The surface covered by the binder was a mostly helical face of the RCK N-terminal domain of TrkA, a Trk system potassium uptake protein from Halomonas elongata. It offered exposed methionine, leucine and isoleucine side chains, along with charged residues and short stretches of loop.

Target sequence: FRRVVIVGGGNIGERLAEHLEHSHQVKIVEHNLERCTQLSERLDRTVVLHGSATSKRLLEEENIEDCDIFCALTNDDEVNIMSSMLAKRMGAKKVLTLINNAAYVDLVQGGEIDIAI

Starting nanobody, 124 residues: EVQLVESGGGLVQPGGSLRLSCAASGFKIGILAMGWFRQAPGQEREFVALISSDGGSTDYSDSAKGRFTISRDNAKNTVYLQMNSLKPEDTGVYFCAAILSSLWNRDSDNYLYWGQGTQVTVSS

The two are predicted to dock like this:
């Protein structure tokens, strides 16, 4: 598994990219432009993409079907679920989804997405 | 396992009424918006009605407005469609579907889970 896409450039996403960027091809999708700039300054090899992870067009442009691991790690559970479902439908090999509200866990476990809590 | 199971369909004369139920299992519907679609033979799935997670907002297709009422009972994990003044053009398979509240939409492609459907036939 060499290609990793991370949704969400918050603390969890940045730390994961730091651990992986020297051994994997890492991309972060972040919707906030100022945060994208900070991430680009702080990360070495990670590609920082400005855009919406629920944009089907963005995910198609980034060839998600070739993605080995897709990690949805924002603080918005519905963004995480939706982006994960899109990535899965597009052919991402493995999808990990952060769920903060336990009420969503049963929904996601029935739907073919791997959950990270 | 997430399942949506529709019931209450059947044969009814024009002008009659039916009440459809959609029982959900494997998750709590209280976090989701829920909708009804229908499909006549040889046609695409058509939006009928949509209700917010707390029941406070609803949306109806033009053909359903004034005749159909979507409702939900989150304690029973069930969604309903009361159909009155039925017409032959209401004939079709009716599907219950679940959608994330932030994606509130009539487009069937935005729905996460679907039931198997219940047949409604309106004929003399």
């Amino acid at each position: 598994f060499r290609r990793v896409v991370i949704v969400g450039g918050g603390n969890i996403g940045e730390r994961l990219a730091e651990h992986l960027e020297h051994s994997h091809q890492v991309k972060i999708v972040e919707h906030n432009l100022e945060r994208c700039t900070q991430l680009s300054e702080r990360l070495d090899r990670t590609v920082v993409l400005h855009g919406s992870a629920t944009s089907k067009r963005l995910l198609e442009e980034e060839n998600i079907e070739d993605c080995d691991i897709f990690c949805a790690l924002t603080n918005d559970d519905e963004v995480n679920i939706m982006s994960s479902m899109l990535a899965k439908r597009m052919g991402a090999k493995k999808v990990l989804t952060l769920i903060n509200n336990a009420a969503y866990v049963d929904l996601v476990q029935g739907g073919e997405i791997d959950i990270a809590i | 396992e997430v399942q949506l199971v529709e019931s209450g369909g059947g044969l009814v004369q024009p002008g009659g009424s039916l009440r459809l139920s959609c029982a959900a299992s494997g998750f709590k519907i209280g976090i989701l918006a829920m909708g009804w679609f229908r499909q006549a033979p040889g046609q695409e799935r058509e939006f009928v009605a949509l209700i917010s997670s707390d029941g406070g907002s609803t949306d109806y297709s033009d053909s359903a407005k004034g005749r159909f009422t979507i409702s939900r009972d989150n304690a029973k994990n069930t969604v309903y469609l009361q159909m009155n003044s039925l017409k032959p053009e209401d004939t079709g398979v009716y599907f219950c579907a679940a959608i994330l509240s932030s994606l509130w939409n009539r487009d069937s492609d935005n729905y996460l889970y679907w039931g198997q459907g219940t047949q409604v036939t309106v004929s003399s």

Numbering ran sequentially along each chain, without an antibody scheme. All structures and binding verdicts were computed, and none had experimental backing.

In the starting model, the binder's CDR1 lay against target Ala103, Tyr104, Asp106 and Leu107. CDR3 covered target Glu78, Ile81, Met82 and Met85 and also reached Leu107. This design served as the first lead.

The first mutant was I31V/L100I. Binder Ile31 in CDR1 had touched target Ala103 and Tyr104, and Leu100 in CDR3 had rested on target Glu78, Ile81 and Met82. Carrying both swaps, the nanobody was predicted to bind far more weakly than the current lead. It could not be placed reliably on the target. Reshaping hydrophobic contacts in both loops at once may have been too much, though neither swap was isolated.

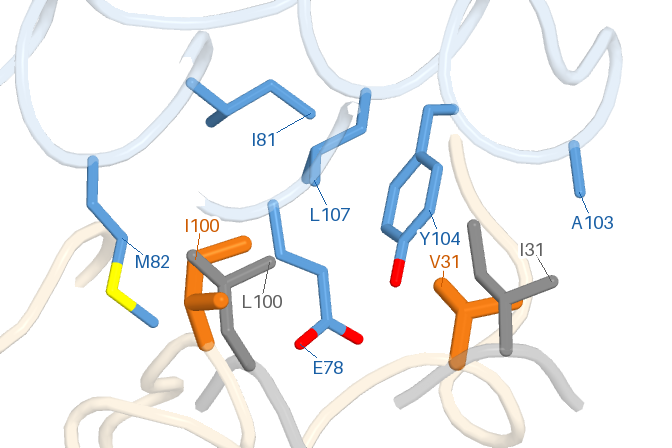
L100I and I31V near target Glu78, Ile81, Met82, Ala103 and Tyr104, with old side chains gray, new ones orange and target residues blue. In every panel, a dashed line is a polar contact in that particular model; the text counts only contacts that most of the models share.

Next came L32I/S102N/Y113H. Binder Leu32 had touched target Leu107, Ser102 had hydrogen-bonded to target Glu78, and Tyr113 had bonded to the target's Leu107 backbone while leaning on Leu107 and Gly111. Against the target, this form was modelled on a par with the current lead. The hydrogen bonds survived, as did the contact from position 32, but His113 lacked the tyrosine's packing. New backbone bonds to target Arg89 may have compensated.

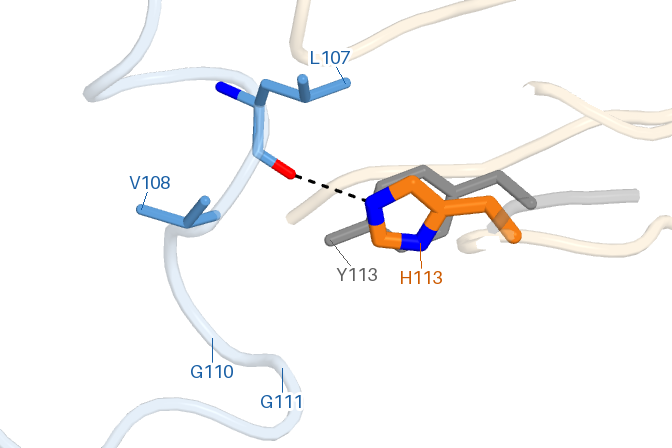
Y113H beside target Leu107, Val108, Gly110 and Gly111.

L112F enlarged a CDR3 leucine that had sat on target Met85. The computed verdict was an impaired binder. Phe112 kept Met85, reached target Leu107 and made a backbone bond to target Arg89, while binder Leu100 lost target Ile81. The ring may have disturbed the neighbouring fit at a cost greater than its gains.

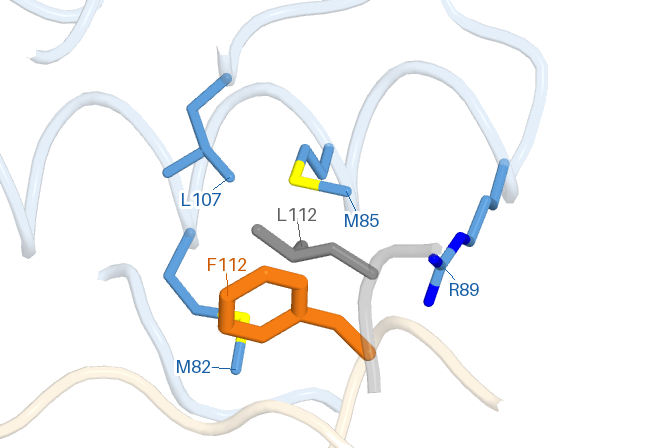
L112F among target Met82, Met85, Arg89 and Leu107.

F27V/I31F relocated an aromatic ring within CDR1, where Phe27 had covered target Asp106 and Leu107, and Ile31 target Ala103 and Tyr104. With these swaps, the binder was expected to be weaker than the current lead. Val27 kept only Leu107 and Phe31 only Ala103. The pose shifted, binder Tyr113 lost its hold on target Leu107, and binder Glu1 approached the similarly charged target Glu112. Redistributing bulk probably unseated this end of the interface.

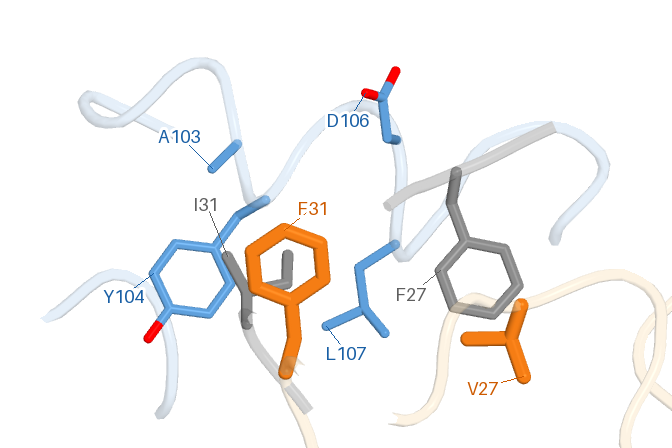
I31F and F27V against target Ala103, Tyr104, Asp106 and Leu107.

In G26H/F27Y/L103V, binder Gly26 had grazed target Asp106, Phe27 had covered target Asp106 and Leu107, and Leu103 had touched target Met82. The mutant performed about as well as the current lead in the prediction. His26 found no lasting partner, Tyr27 added a hydrogen bond to the target's Ala103 backbone, and Val103 kept Met82. Small gains seemed to cancel small losses, including the packing of binder Tyr113 against target Leu107.

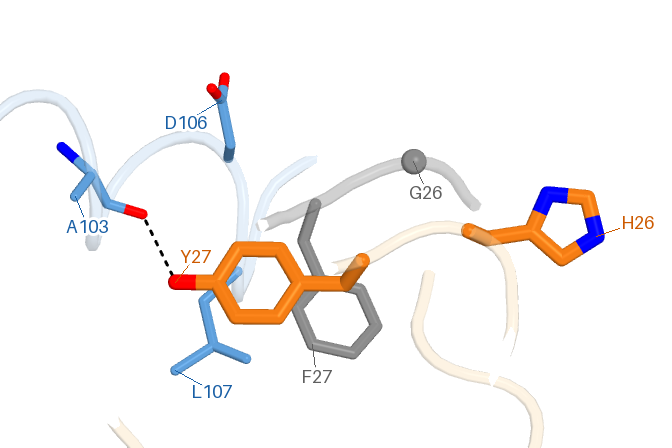
F27Y and G26H near target Ala103, Asp106 and Leu107.

S101P/L103F altered CDR3, where Ser101 had brushed target Glu78 and Leu103 had touched only target Met82. The predicted verdict was an improved binder, and it became the current lead. Phe103 spread over target Thr54, Glu78, Val79 and Met82, and the backbones of binder Tyr111 and Leu112 bonded to target Arg89. Pro101 still hardly met the target. A stiffer loop, broader coverage by the ring, or both could have been responsible.

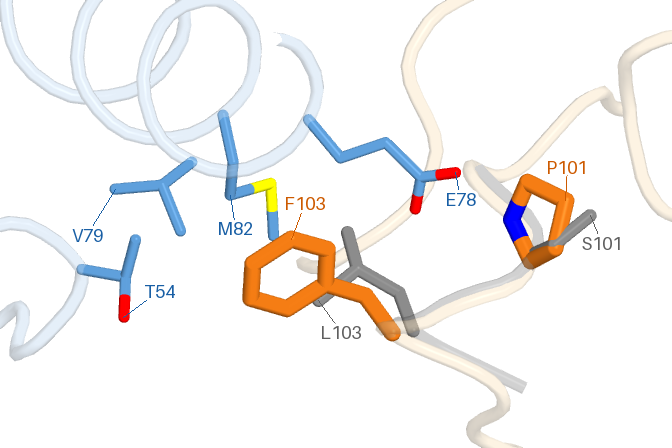
L103F and S101P with target Thr54, Glu78, Val79 and Met82.

L32V/S108E/N110Y followed. Binder Leu32 had touched target Leu107, Ser108 had lacked a steady partner, and Asn110 had rested on target Met82. Carrying these swaps, the binder was predicted to be slightly stronger, and it took over as the current lead. Tyr110 lay across target Lys56, Met82 and Leu86 and bonded to the Thr54 backbone, while binder Asp107 gained a salt bridge to Lys56. Val32 kept Leu107, and Glu108 stayed free. The wider footprint may have helped, but no single swap could be credited.

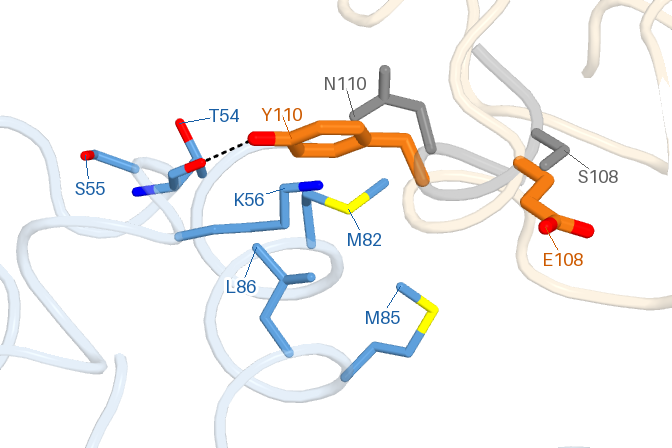
N110Y and S108E with target Thr54, Lys56, Met82 and Leu86.

L100P/F103L/Y110D changed three CDR3 residues that shared target Met82. On the target, the leucine had also touched Glu78, Ile81 and Tyr104, the phenylalanine Thr54, Glu78 and Val79, and the tyrosine Thr54, Lys56 and Leu86. This form was computed to perform far worse than the current lead. In a different pose, Pro100 retained Glu78 and Met82, Leu103 reached only Thr54, and Asp110 skimmed the surface. So much lost hydrophobic bulk, along with a new backbone constraint and charge, probably undid the loop's fit.

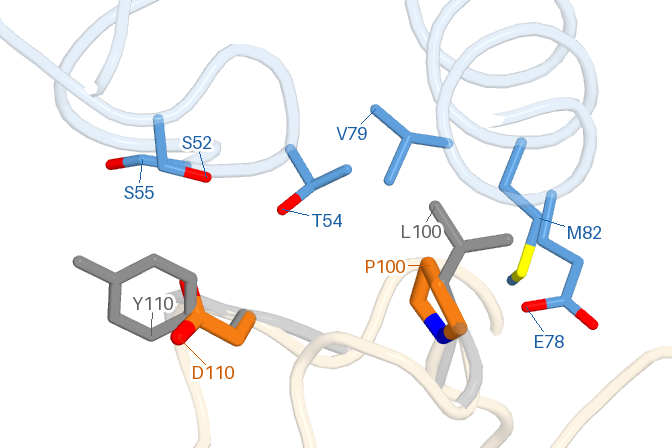
L100P and Y110D near target Thr54, Glu78 and Met82, with the old binder laid onto the new pose.

L100I/P101N replaced binder Leu100, which had contacted target Glu78, Ile81, Met82 and Tyr104, and Pro101, at the fringe of Glu78. The modelled verdict was an equivalent binder, so the lead stayed. Ile100 kept Glu78 and Ile81, Asn101 had no stable contact, and binder Ser102 lost its backbone bond to Glu78. The broader interface perhaps absorbed an isoleucine better than the first mutant had, or the accompanying I31V had mattered there.

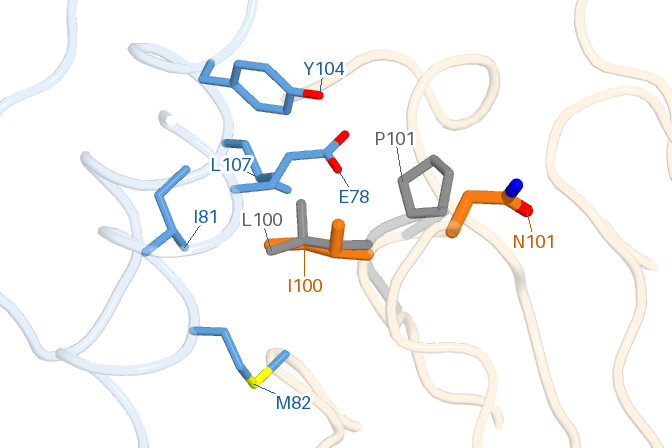
L100I and P101N near target Glu78, Ile81, Met82 and Tyr104.

In G30S/F103L, binder Gly30 had made no regular contact, and Phe103 had spanned target Thr54, Glu78, Val79 and Met82. With this pair, predicted binding was about the same as the current lead's. Ser30 remained unengaged, and Leu103 held Thr54 and Met82. The ring was apparently dispensable here, possibly because binder Tyr110 covered some of the same surface.

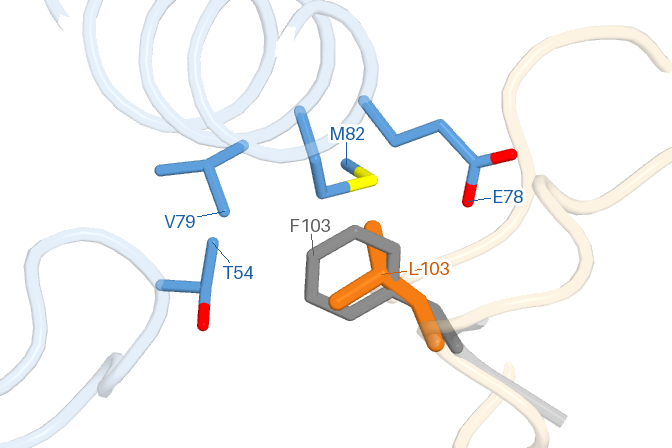
F103L against target Thr54, Glu78, Val79 and Met82.

I31A trimmed a CDR1 side chain that by now touched target Leu107. Against the target, it was predicted to match the current lead. Ala31 fell out of contact, and binder Leu112 also lost Leu107. Position 31 seemed to contribute little in this background, where other binder residues still surrounded that leucine.

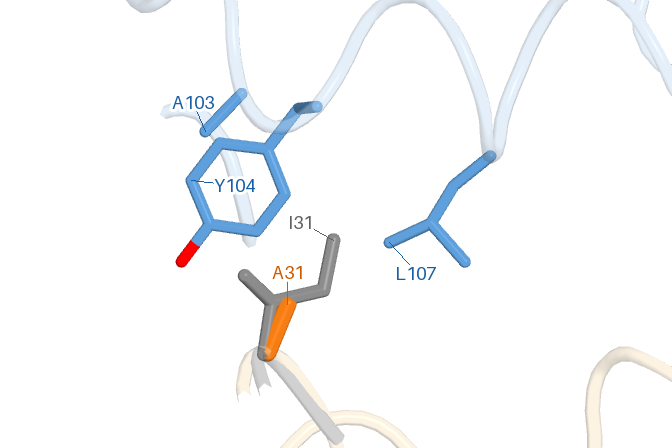
I31A near target Ala103, Tyr104 and Leu107.

V32L/F103L/Y110D came next. Binder Val32 had touched target Leu107, while Phe103 and Tyr110 had together covered target Thr54, Lys56, Glu78, Val79, Met82 and Leu86. The computed verdict was a severely impaired binder. Leu32 kept Leu107, but Leu103 held only Met82, Asp110 made glancing contacts, and binder Asp107 lost its salt bridge to Lys56. Both leucines had been tolerated before, so suspicion fell on the aspartate, alone or in combination. A short carboxylate is costly to bury against methionine.

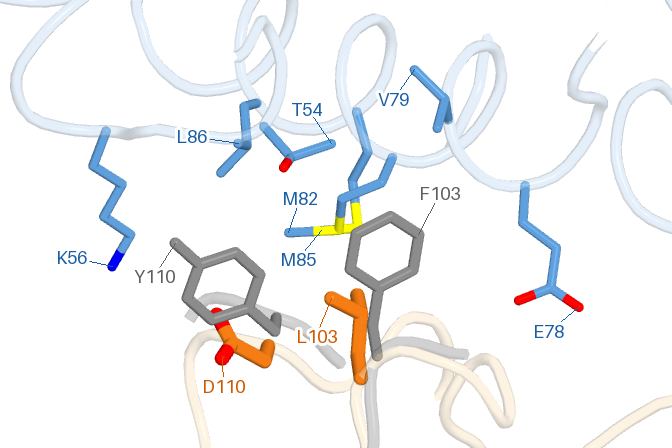
Y110D and F103L among target Thr54, Lys56, Val79, Met82 and Leu86.

N105T swapped a CDR3 asparagine that had no persistent contact with the target. Carrying it, the nanobody was predicted to be a stronger binder and became the current lead. Thr105 did not engage the target either, so the contacts did not explain the gain. An effect of the branched side chain on loop shape was one possibility.

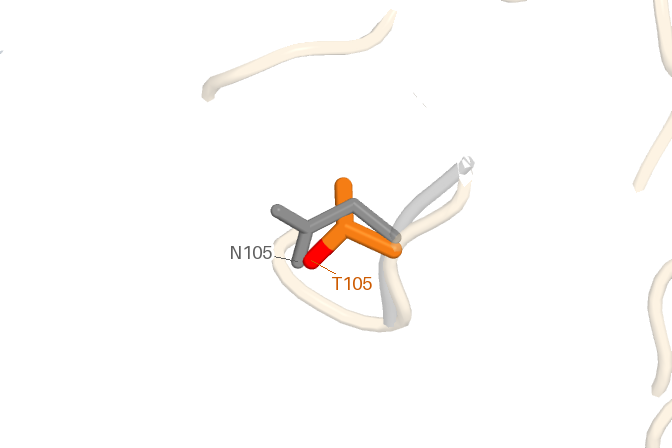
N105T, with no target residue close enough to be drawn.

F27Y/F103L/Y113L changed three binder aromatics. Phe27 had touched target Leu107, and Phe103 the patch around target Val79 and Met82. Tyr113 had lain along target Leu107, Gly110 and Gly111, bonding to the Leu107 and Gly111 backbones. In the model, this form performed worse than the current lead. Tyr27 kept Leu107, Leu103 retained only Met82, and Leu113 scarcely reached the target. The first two swaps had appeared in neutral mutants, which pointed tentatively to position 113, where leucine lacked the hydrogen-bonding ring of tyrosine or histidine.

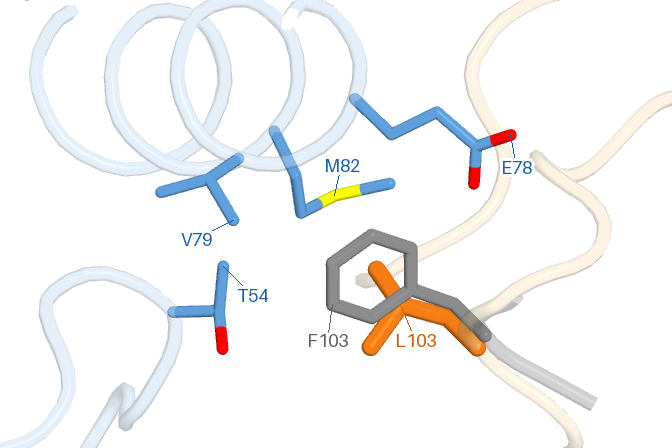
F103L beside target Thr54, Glu78, Val79 and Met82.

S57T/Y110F paired a CDR2 serine that had no steady contact with binder Tyr110, which had bonded to the target's Thr54 backbone and covered Lys56, Met82 and Leu86. The predicted verdict was an equivalent binder. Thr57 stayed uninvolved, and Phe110 kept the packing without the hydrogen bond, suggesting that the hydroxyl added little.

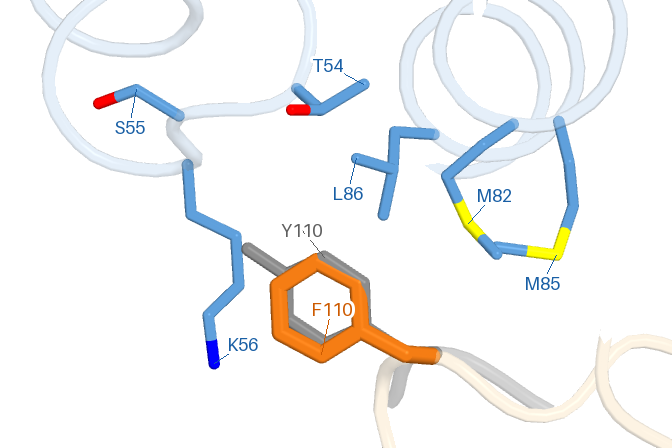
Y110F against target Thr54, Lys56, Met82 and Leu86.

In S102E/Y111D, binder Ser102 had held target Glu78 through both side chain and backbone, and the Tyr111 backbone had bonded to target Arg89. With these swaps, binding was expected to be far weaker than the current lead's. No trustworthy pose emerged. Repulsion between Glu102 and target Glu78 was a plausible cause, though Asp111 could also have disturbed an already acidic loop.

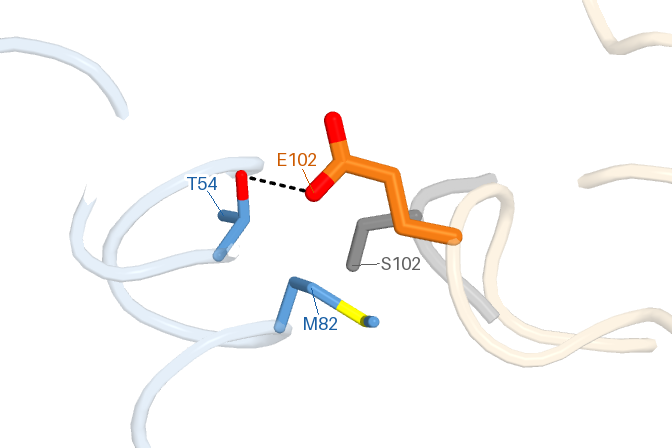
S102E near target Thr54 and Met82, with the old binder laid onto the new pose.

Y110R put a positive charge where the binder's tyrosine had met target Thr54, Lys56, Met82 and Leu86. This form was modelled as level with the current lead. Arg110 kept the Thr54 backbone bond and lay against Lys56 and Met82. Its long aliphatic stem probably stood in for the ring well enough to offset the like charge of Lys56.

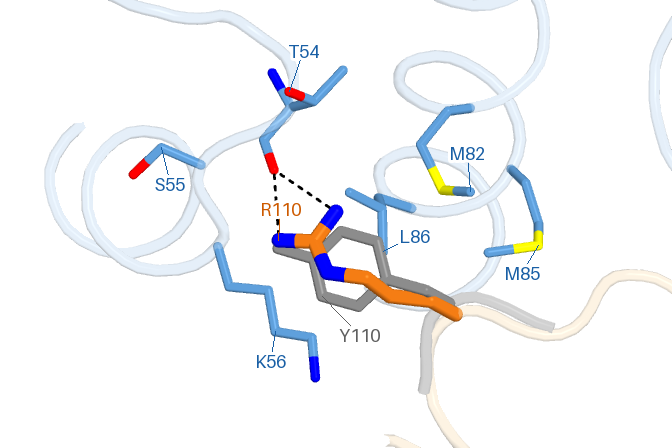
Y110R beside target Thr54, Lys56, Met82 and Leu86.

Y110N restored the starting residue in place of that same tyrosine, which had stretched from target Thr54 to Leu86. The computed verdict was an equivalent binder. Asn110 touched only target Met82, and binder Asp107 lost its salt bridge to target Lys56. The tyrosine's extra contacts thus seemed optional in this lead, and the trouble in the aspartate mutants more likely came from charge or companion swaps than from size alone.

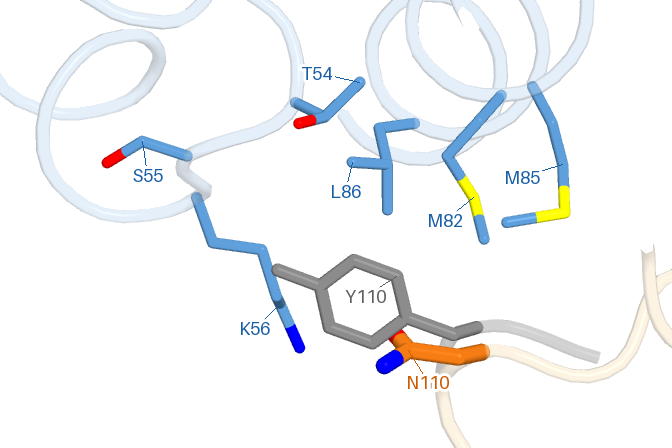
Y110N near target Thr54, Lys56, Met82 and Leu86.

P101Y/L112H replaced binder Pro101, which had brushed target Glu78, and Leu112, which had touched target Met85 and Leu107 and made a backbone bond to Arg89. Carrying both, the binder was predicted to be far weaker than the current lead. Its placement was too uncertain to assign contacts. A polar ring on a hydrophobic patch, a bulky replacement for the proline, or both may have been at fault.

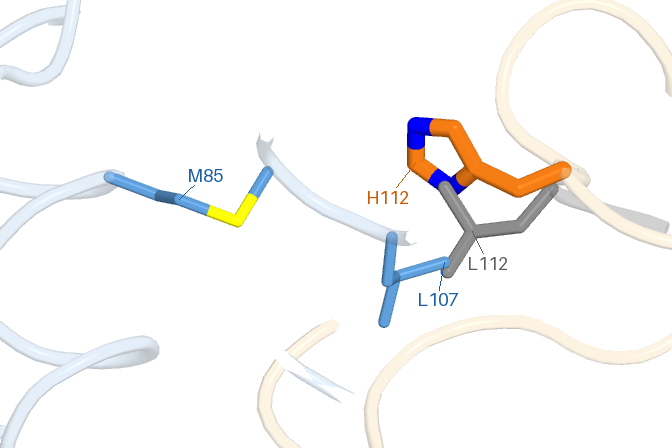
L112H near target Met85 and Leu107, with the old binder laid onto the new pose.

The best design was the lead established by N105T, carrying L32V/S101P/L103F/N105T/S108E/N110Y in all. It was predicted to bind far better than the start, with a confidently modelled interface.

Final sequence: EVQLVESGGGLVQPGGSLRLSCAASGFKIGIVAMGWFRQAPGQEREFVALISSDGGSTDYSDSAKGRFTISRDNAKNTVYLQMNSLKPEDTGVYFCAAILPSFWTRDEDYYLYWGQGTQVTVSS

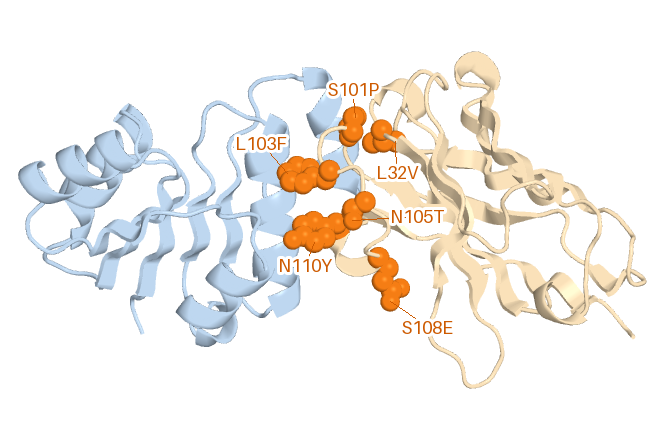
The final complex, with the target pale blue, the binder pale orange and side chains that differ from the start as orange spheres.

Overall, the predictions favored hydrophobic cover over target Ile81, Met82, Met85 and Leu107, edged with polar bonds. In the binder's CDR3, that meant leucine at 100 and 112, a small neutral hydrogen-bonding residue at 102 facing target Glu78, and a hydrogen-bonding ring at 113. Binder Phe27 and a small aliphatic residue at 32 helped enclose target Leu107. Binder Asp107 and Asp109 paired with target Lys56, and the CDR3 backbone held target Arg89. Pro101 and Thr105 came with predicted gains despite little or no contact. Phe103 and Tyr110 gave broad coverage, although leucine could serve at 103 in some backgrounds, and phenylalanine, arginine or asparagine at 110.

The predictions disfavored phenylalanine at binder position 112. They also went against combinations that placed acids at 102, 110 or 111, proline at 100, leucine at 113, or tyrosine at 101 with histidine at 112, or that moved the CDR1 ring from 27 to 31.